# A nanobody against an HK97 gp10 family phage protein

The target was an HK97 gp10 family phage protein from Micromonosporaceae.

Target sequence: MARTKITFKPGALERIGRQAVEQFNAKMQPVMDEVFEECSGRPVGEVKPVLARHWTAGGGKPIPEPQLTRWAELISGGQRIVLRNGG

Starting nanobody, numbered sequentially: QVQLQESGGGLVQAGGSLRLSCAASGQTLSSYTVGWFRQAPGKEREFVALISKIRGRTYYADSVQGRFTISRDNAETTVYLQMNSLKPEDTAVYYCAATNYGRTTTASEYHYWGQGTQVTVSS

Predicted starting complex, target first:
């Protein structure tokens, strides 16, 4: 299975901030996997609304463009998105 | 391209069990959703069960829920349909199919099909 890792930026300055980003990504990874389960491989126009709804329902702020389209394109192409903490 | 071959069909009395196999050749099924469909004479092909790509979640038609179980081997080259408590209305040709889409119960969205295996359930 093809995977694309997206670095979701940690709170760069505080150990507490880094832990919050790690916790958020851990919470949201199942949300992303559910989107992939539901609609991977489908045309981008079908993926975008599914991605947007699941993300906000899972507690994320609305994904702004162009990121929403780019993430949907990855899912459409069969790429599983893996949320990474920044390094 | 993945090629699919069903096996395990046959004659069985009502209340009995059969296990169907769908073997992939040429490639593994790791990036495919695999579904079972069936078609009785004079009827349209209907969805039976699927196992999704990636996470391997299973979904079933209402008519078989609780009686049929779909599974995949660890090598991801074979998908099974365990059919328990069989009824005469389960009589059909059973087809294995694969798609690169996520979850779908729509036959036209499946891109690769086996030749089918006959299951006949007598009373």
């Amino acid at each position: 299975m093809a995977r694309t890792k997206i670095t979701f930026k940690p709170g760069a300055l505080e150990r507490i901030g880094r832990q919050a980003v790690e916790q958020f990504n851990a919470k949201m990874q199942p949300v992303m996997d559910e989107v992939f389960e539901e609609c991977s491989g489908r045309p981008v126009g079908e993926v975008k609304p599914v991605l947007a709804r699941h993300w906000t329902a899972g507690g994320g702020k609305p994904i702004p463009e162009p990121q929403l389209t780019r993430w949907a394109e990855l899912i459409s192409g069969g790429q599983r998105i893996v949320l990474r903490n920044g390094g | 391209q993945v090629q699919l071959q069903e096996s395990g069909g046959g004659l069985v009395q009502a209340g009995g069990s059969l296990r169907l196999s769908c073997a992939a050749s040429g490639q593994t099924l790791s990036s495919y959703t695999v579904g079972w469909f069936r078609q009785a004479p004079g009827k349209e092909r209907e969805f039976v069960a699927l196992i999704s790509k990636i996470r391997g979640r299973t979904y079933y038609a209402d008519s078989v829920q609780g009686r049929f179980t779909i599974s995949r081997d660890n090598a991801e080259t074979t998908v099974y349909l365990q059919m328990n408590s069989l009824k005469p209305e389960d009589t059909a040709v059973y087809y294995c199919a694969a798609t690169n889409y996520g979850r779908t119960t729509t036959a036209s969205e499946y891109h690769y099909w086996g030749q089918g295996t006959q299951v006949t359930v007598s009373s």

None of these binders was made or tested; all structures and binding effects are predictions.

## CDR3 and CDR2 at the target's helix and loop

Trial 1 made Y101Q and R103Y in CDR3. Tyr101 had rested against the target's loop residues Gly41 and Arg42, while Arg103 formed salt bridges to its helix residues Glu34 and Glu38 and a backbone hydrogen bond to Glu37. The pair was predicted to make a far poorer binder than the starting template. No reliable binding position emerged. Losing an aromatic surface, a complementary charge or both could account for that.

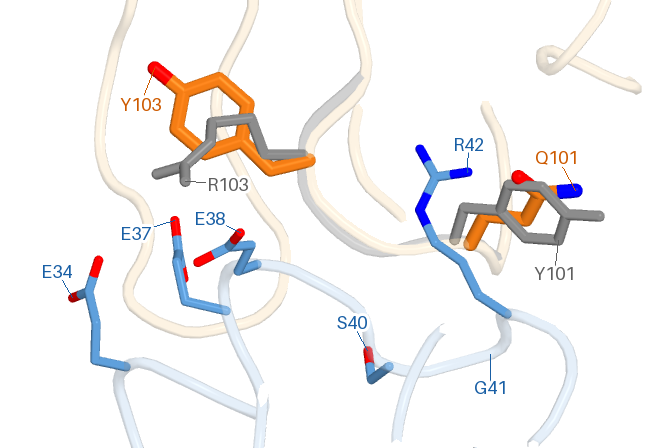
R103Y and Y101Q overlaid on the template's pose near target Glu34, Glu38 and Arg42, with old side chains gray, new ones orange and target residues blue. The close-ups each come from a single predicted structure, whose polar contacts are dashed; only those that persist from model to model count as bonds in the text.

Trial 2 paired S52L, in CDR2, with Y101A. Ser52 had hydrogen-bonded to target Glu37, and Tyr101 had covered the loop. Binding was expected to decrease, and the complex could not be modelled with confidence. Leucine cannot replace a hydroxyl's hydrogen bond, and alanine offers little packing surface, so either may have contributed.

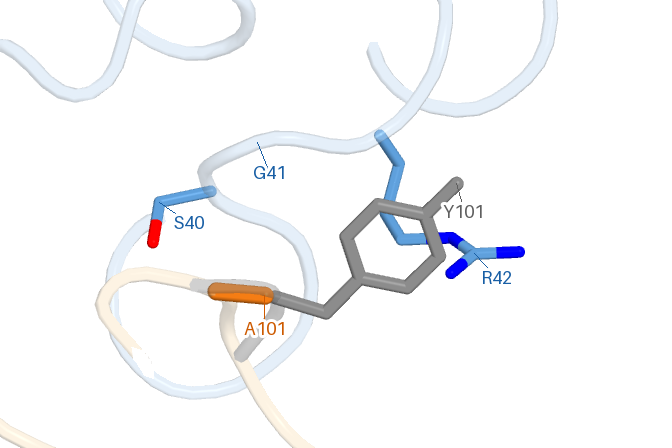
Y101A beside target Ser40, Gly41 and Arg42.

## CDR2 around target Phe36

Trial 3 introduced K53N and I54W. Lys53 had leaned on target Phe36 and hydrogen-bonded to Ser40, while Ile54 touched the target's Met1 and Phe36. Computed binding was tighter, and this became the template. Asn53 kept only the Ser40 bond, and Trp54 extended its reach to target Asp33 and Arg80. Elsewhere, binder Arg55 gained a salt bridge to Glu37, and binder Gly102 another hydrogen bond to Ser40. The broader contact may have helped, though neither mutation could be credited alone.

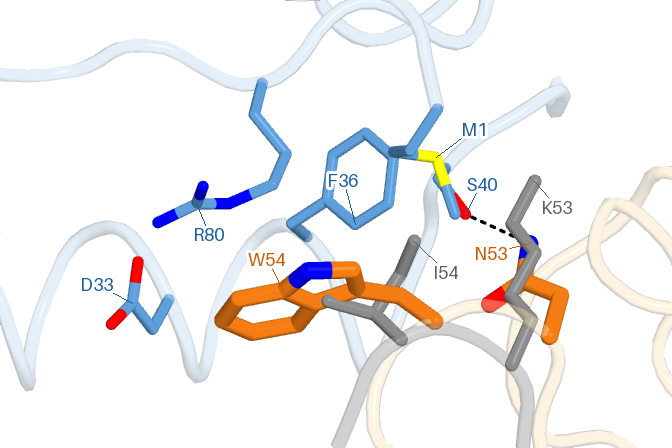
I54W and K53N with target Met1, Asp33, Phe36, Ser40 and Arg80.

Trial 4 combined W54F with Y101N, changing the tryptophan that spanned target Met1, Asp33, Phe36 and Arg80 and the tyrosine on the loop. The result was a much poorer predicted binder, with no dependable placement. As Tyr101 had changed again, this said little about phenylalanine itself.

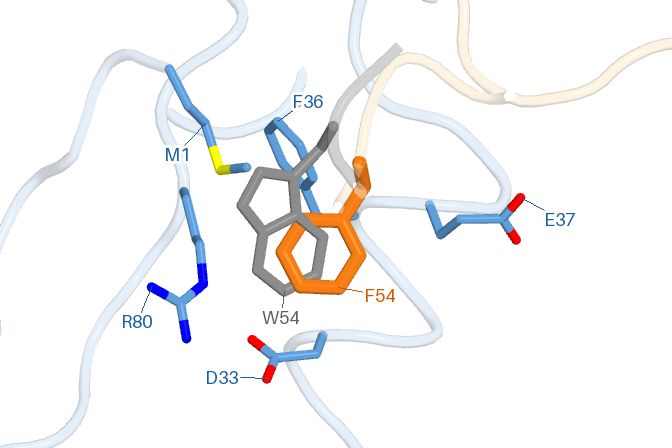
W54F among target Met1, Asp33, Phe36 and Arg80.

Trial 5 made W54S alone, swapping that same wide-reaching ring for a small polar side chain. Binding was expected to increase, and the variant became the template. Ser54 sat against target Phe36 and Glu37. Binder Arg55 traded its salt bridges with Glu34 and Glu37 for one with Asp33, also coming near the target's like-charged Arg80, and binder Tyr59 settled against Glu37. Tryptophan's breadth was evidently dispensable; perhaps serine let CDR2 seat differently on the helix.

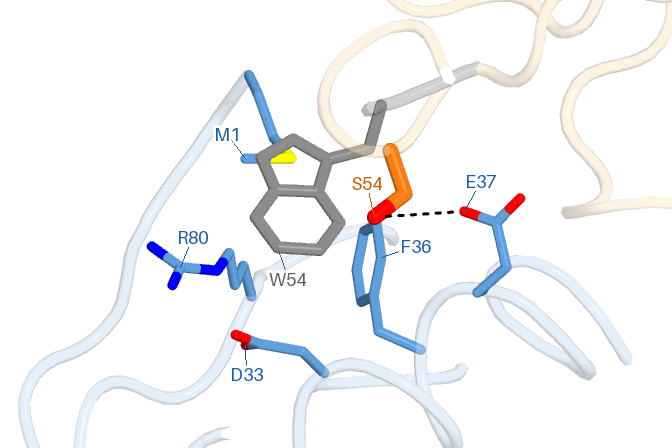
W54S with target Met1, Asp33, Phe36, Glu37 and Arg80.

## CDR3 at the end of the target's helix

Trial 6 tried Y101R and R103L. Tyr101 still lay on the loop, and Arg103 had a salt bridge to target Glu34 plus packing and a backbone bond with Glu37. Computed binding was far weaker, without a trustworthy complex. Plausibly the charges were misplaced: one positive charge left the acidic helix while another arrived beside target Arg42.

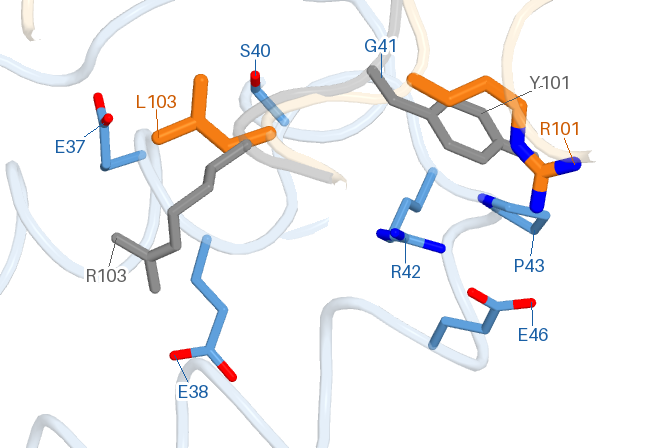
R103L and Y101R overlaid on the template's pose near target Glu37, Glu38 and Arg42.

## CDR2 along the target's helix

Trial 7, S54I, put the original isoleucine in place of the serine touching target Phe36 and Glu37. This made a far poorer predicted binder that could not be placed reliably. Size alone was no explanation, since tryptophan had fitted. Isoleucine had also fitted beside the original Lys53, so its effect probably depended on its neighbors.

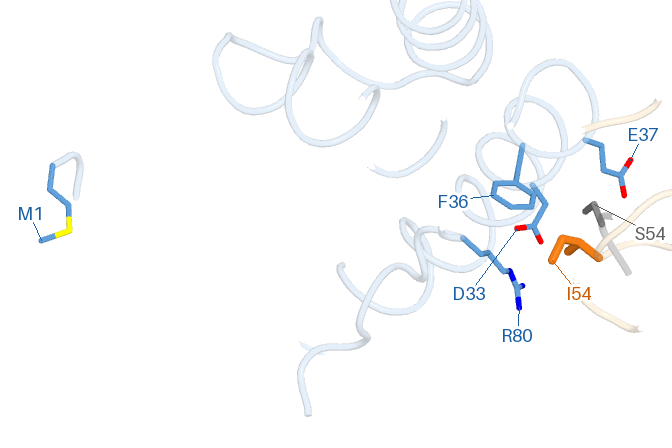
S54I near target Asp33, Phe36 and Glu37.

Trial 8 changed both CDR2 serines with S52R and S54L. Ser52 had bonded to target Glu37, and Ser54 had touched Phe36 and Glu37. Binding was expected to drop sharply, and no convincing arrangement was found. Arginine can pair with glutamate, but it may have been too long for a spot that serine already reached.

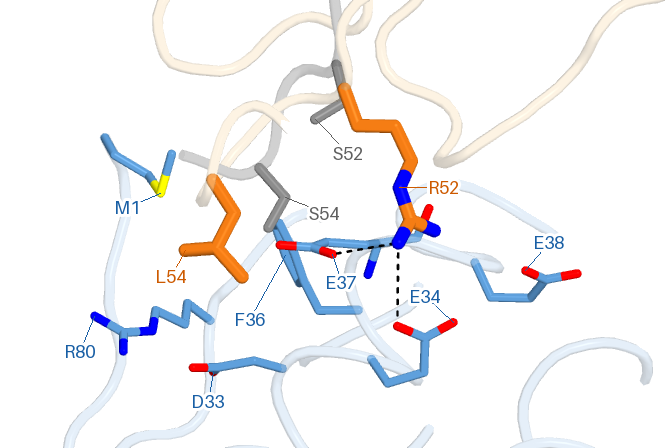
S54L and S52R near target Glu34, Phe36 and Glu37.

## Polar contacts with the target's loop and helix

Trial 9 made E109Q, neutralizing the CDR3 glutamate that formed a salt bridge with target Arg42. Computed binding was much weaker. Gln109 bonded instead to the backbone of target Gly41, and the nanobody shifted. Binder Asn100 and Tyr101 picked up contacts with target Ala2 and Gly78, respectively, and binder Arg55 moved from Asp33 to Glu34, but the Asn53–Ser40 and Ser54–Phe36 contacts disappeared. Because glutamine nearly matches glutamate in shape, the charge was probably what had held the orientation.

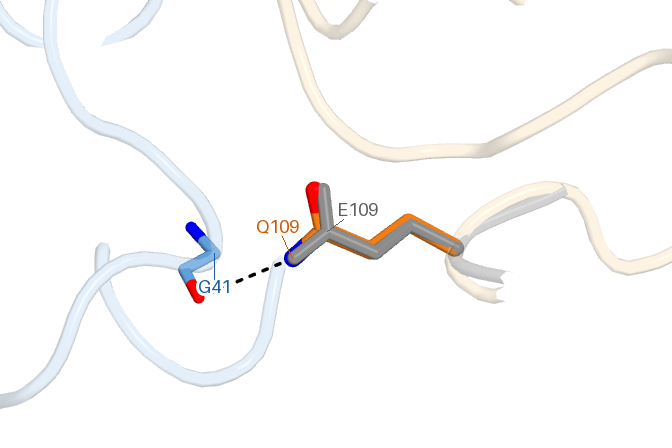
E109Q beside target Gly41, with the template overlaid on the variant's pose.

Trial 10 introduced R57A and Y59F in CDR2. Arg57 had formed a salt bridge with target Glu34 and lain against Glu37, which Tyr59 both touched and hydrogen-bonded. The variant was a far poorer predicted binder. Both replacements only grazed Glu37, suggesting that this acidic face needed the charge, the hydroxyl or both.

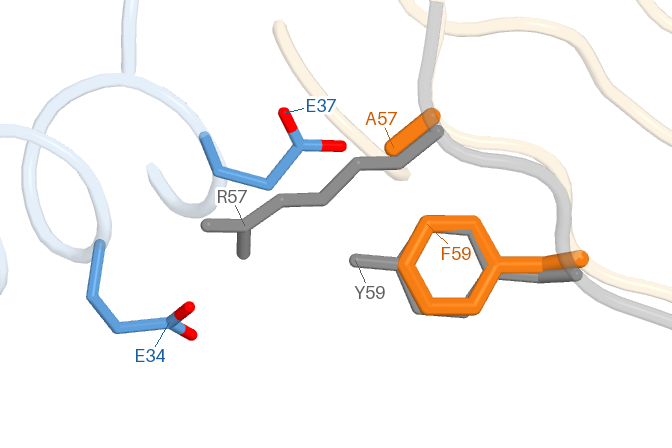
R57A and Y59F facing target Glu34 and Glu37.

## Both CDRs between target Asp33 and Arg42

Trial 11 made N100S and Y101P. Asn100 had only brushed target Ser40 and Gly41, while Tyr101 lay on Gly41 and Arg42. Binding was expected to fall steeply, and the binder's position became uncertain. Proline removes the aromatic ring and restricts the backbone, making it the likelier cause, though the two were not separated.

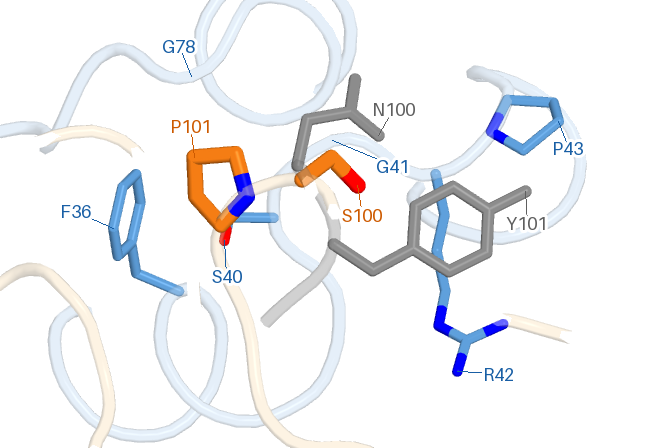
Y101P and N100S overlaid on the template's pose near target Ser40, Gly41 and Arg42.

Trial 12 paired N53R with R55I. Asn53 had hydrogen-bonded to target Ser40, and Arg55 had bridged to Asp33 while sitting close to target Arg80. Computed binding was tighter, and both mutations entered the template. Arg53 gave up the Ser40 bond and lay against Phe36, while Ile55 nestled against Asp33, Phe36 and Glu37. Covering the aromatic ring and removing a likely repulsion may together have outweighed the lost polar contacts.

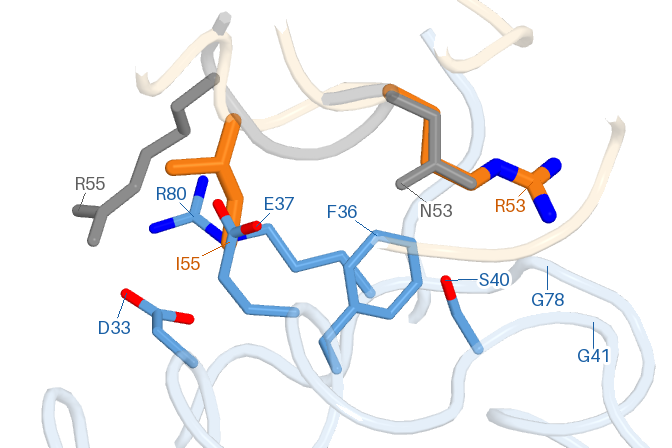
R55I and N53R with target Asp33, Phe36, Glu37, Ser40 and Arg80.

Trial 13 tried Y101E and G102I. Next to the loop-covering Tyr101, Gly102 had used its backbone to hydrogen-bond with target Ser40. The pair made a much poorer predicted binder, with no credible binding mode. A branched side chain may have crowded this close backbone approach, and any attraction between Glu101 and target Arg42 did not compensate.

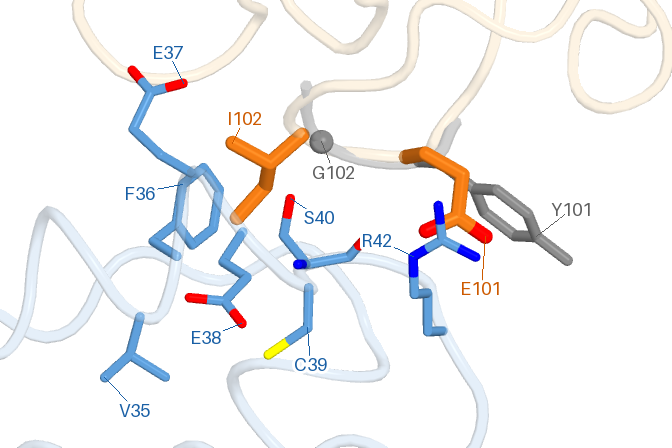
G102I and Y101E overlaid on the template's pose near target Glu37, Ser40 and Arg42.

Trial 14 combined R57L with Y101D. Arg57 now had salt bridges to both target Glu34 and Glu37, and Tyr101 remained on the loop. Binding was expected to decrease greatly, and the model gave no firm placement. Both mutations made the binder less positive, which probably suited the acidic helix poorly, and the tyrosine ring was gone too.

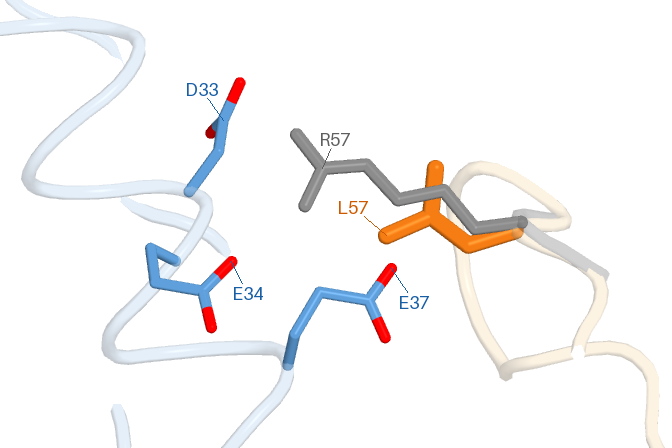
R57L overlaid on the template's pose near target Asp33, Glu34 and Glu37.

Trial 15 made Y101E and R103K, changing the tyrosine on the loop and the arginine that engaged target Glu34 and Glu37. Computed binding was far weaker, again without a reliable complex. Lysine preserved the positive charge, so either arginine's particular geometry mattered or replacing Tyr101 was enough.

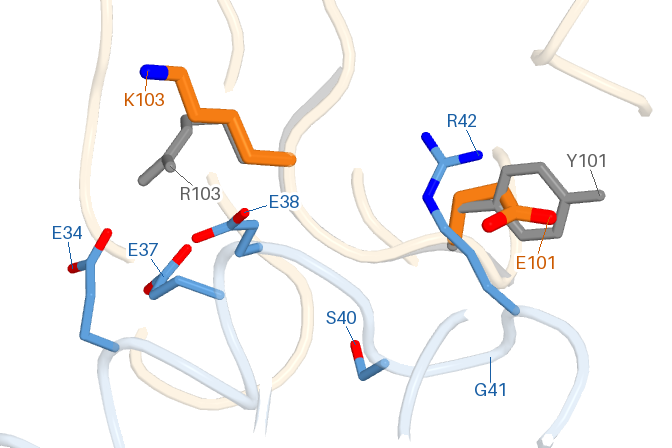
R103K and Y101E overlaid on the template's pose near target Glu34, Glu37 and Arg42.

Trial 16 introduced R53Q and G102S. Arg53 had rested on target Phe36, and Gly102 had bonded to Ser40. The variant was predicted to be a far poorer binder. Gln53 scarcely reached Ser40. Ser102 kept a backbone bond to Ser40 and added bonds to the backbone of target Phe36 and Glu37, while binder Ser54 and Arg103 gained hydrogen bonds too. However, binder Ile55 left Asp33 and Phe36, and Arg103 lost its Glu34 salt bridge. The new hydrogen bonds apparently could not repay those losses.

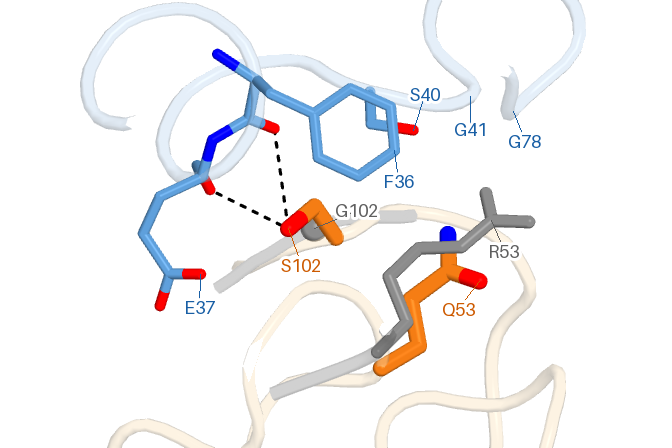
G102S and R53Q with target Phe36, Glu37 and Ser40.

Trial 17 made R53T alone, shortening the side chain that lay on target Phe36. Binding was expected to decrease. Thr53 made only glancing contact with Phe36 and Ser40, suggesting that arginine's reach across the ring was useful in this template.

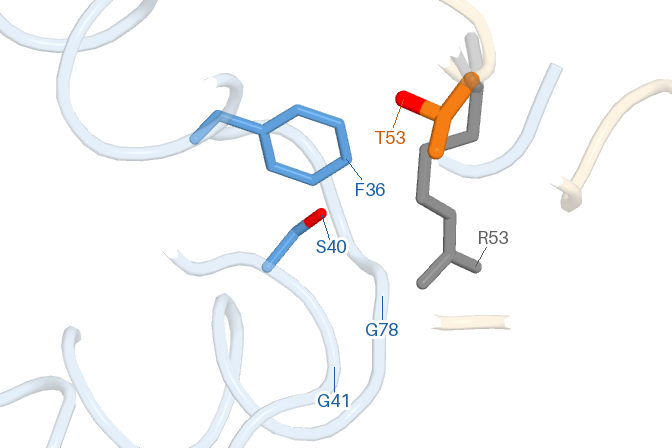
R53T near target Phe36 and Ser40.

## What the target wants

The best design was the template from trial 12, carrying K53R, I54S and R55I relative to the start. It was predicted to bind far better than the starting nanobody, with a confidently modelled interface.

Final sequence: QVQLQESGGGLVQAGGSLRLSCAASGQTLSSYTVGWFRQAPGKEREFVALISRSIGRTYYADSVQGRFTISRDNAETTVYLQMNSLKPEDTAVYYCAATNYGRTTTASEYHYWGQGTQVTVSS

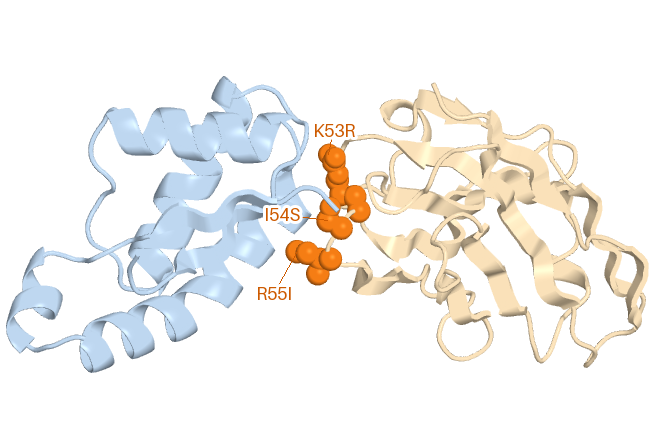
The final complex, with the target pale blue, the binder pale orange and side chains that differ from the start as orange spheres.

The predictions favored covering target Phe36 with CDR2: a long arginine at binder position 53, a small serine at 54 and a nonpolar isoleucine at 55. Against the target's acidic Glu34 and Glu37, they favored the positive charges of binder Arg57 and Arg103 and the hydroxyl of Ser52.

At the target's loop, they favored binder Gly102 bonding to Ser40, Tyr101 lying on Gly41 and Arg42, and a negative charge at 109 pairing with Arg42. Every variant lacking Tyr101 lost its reliable placement, although each also carried a second mutation.

The clearest things to avoid, each computed as a single change, were neutralizing Glu109, returning isoleucine to position 54 beside Asn53, and shortening Arg53 to threonine. Paired mutations also argued against replacing Ser52, Arg57, Gly102 or Arg103, and hinted that a positive charge near target Arg80 was best left out.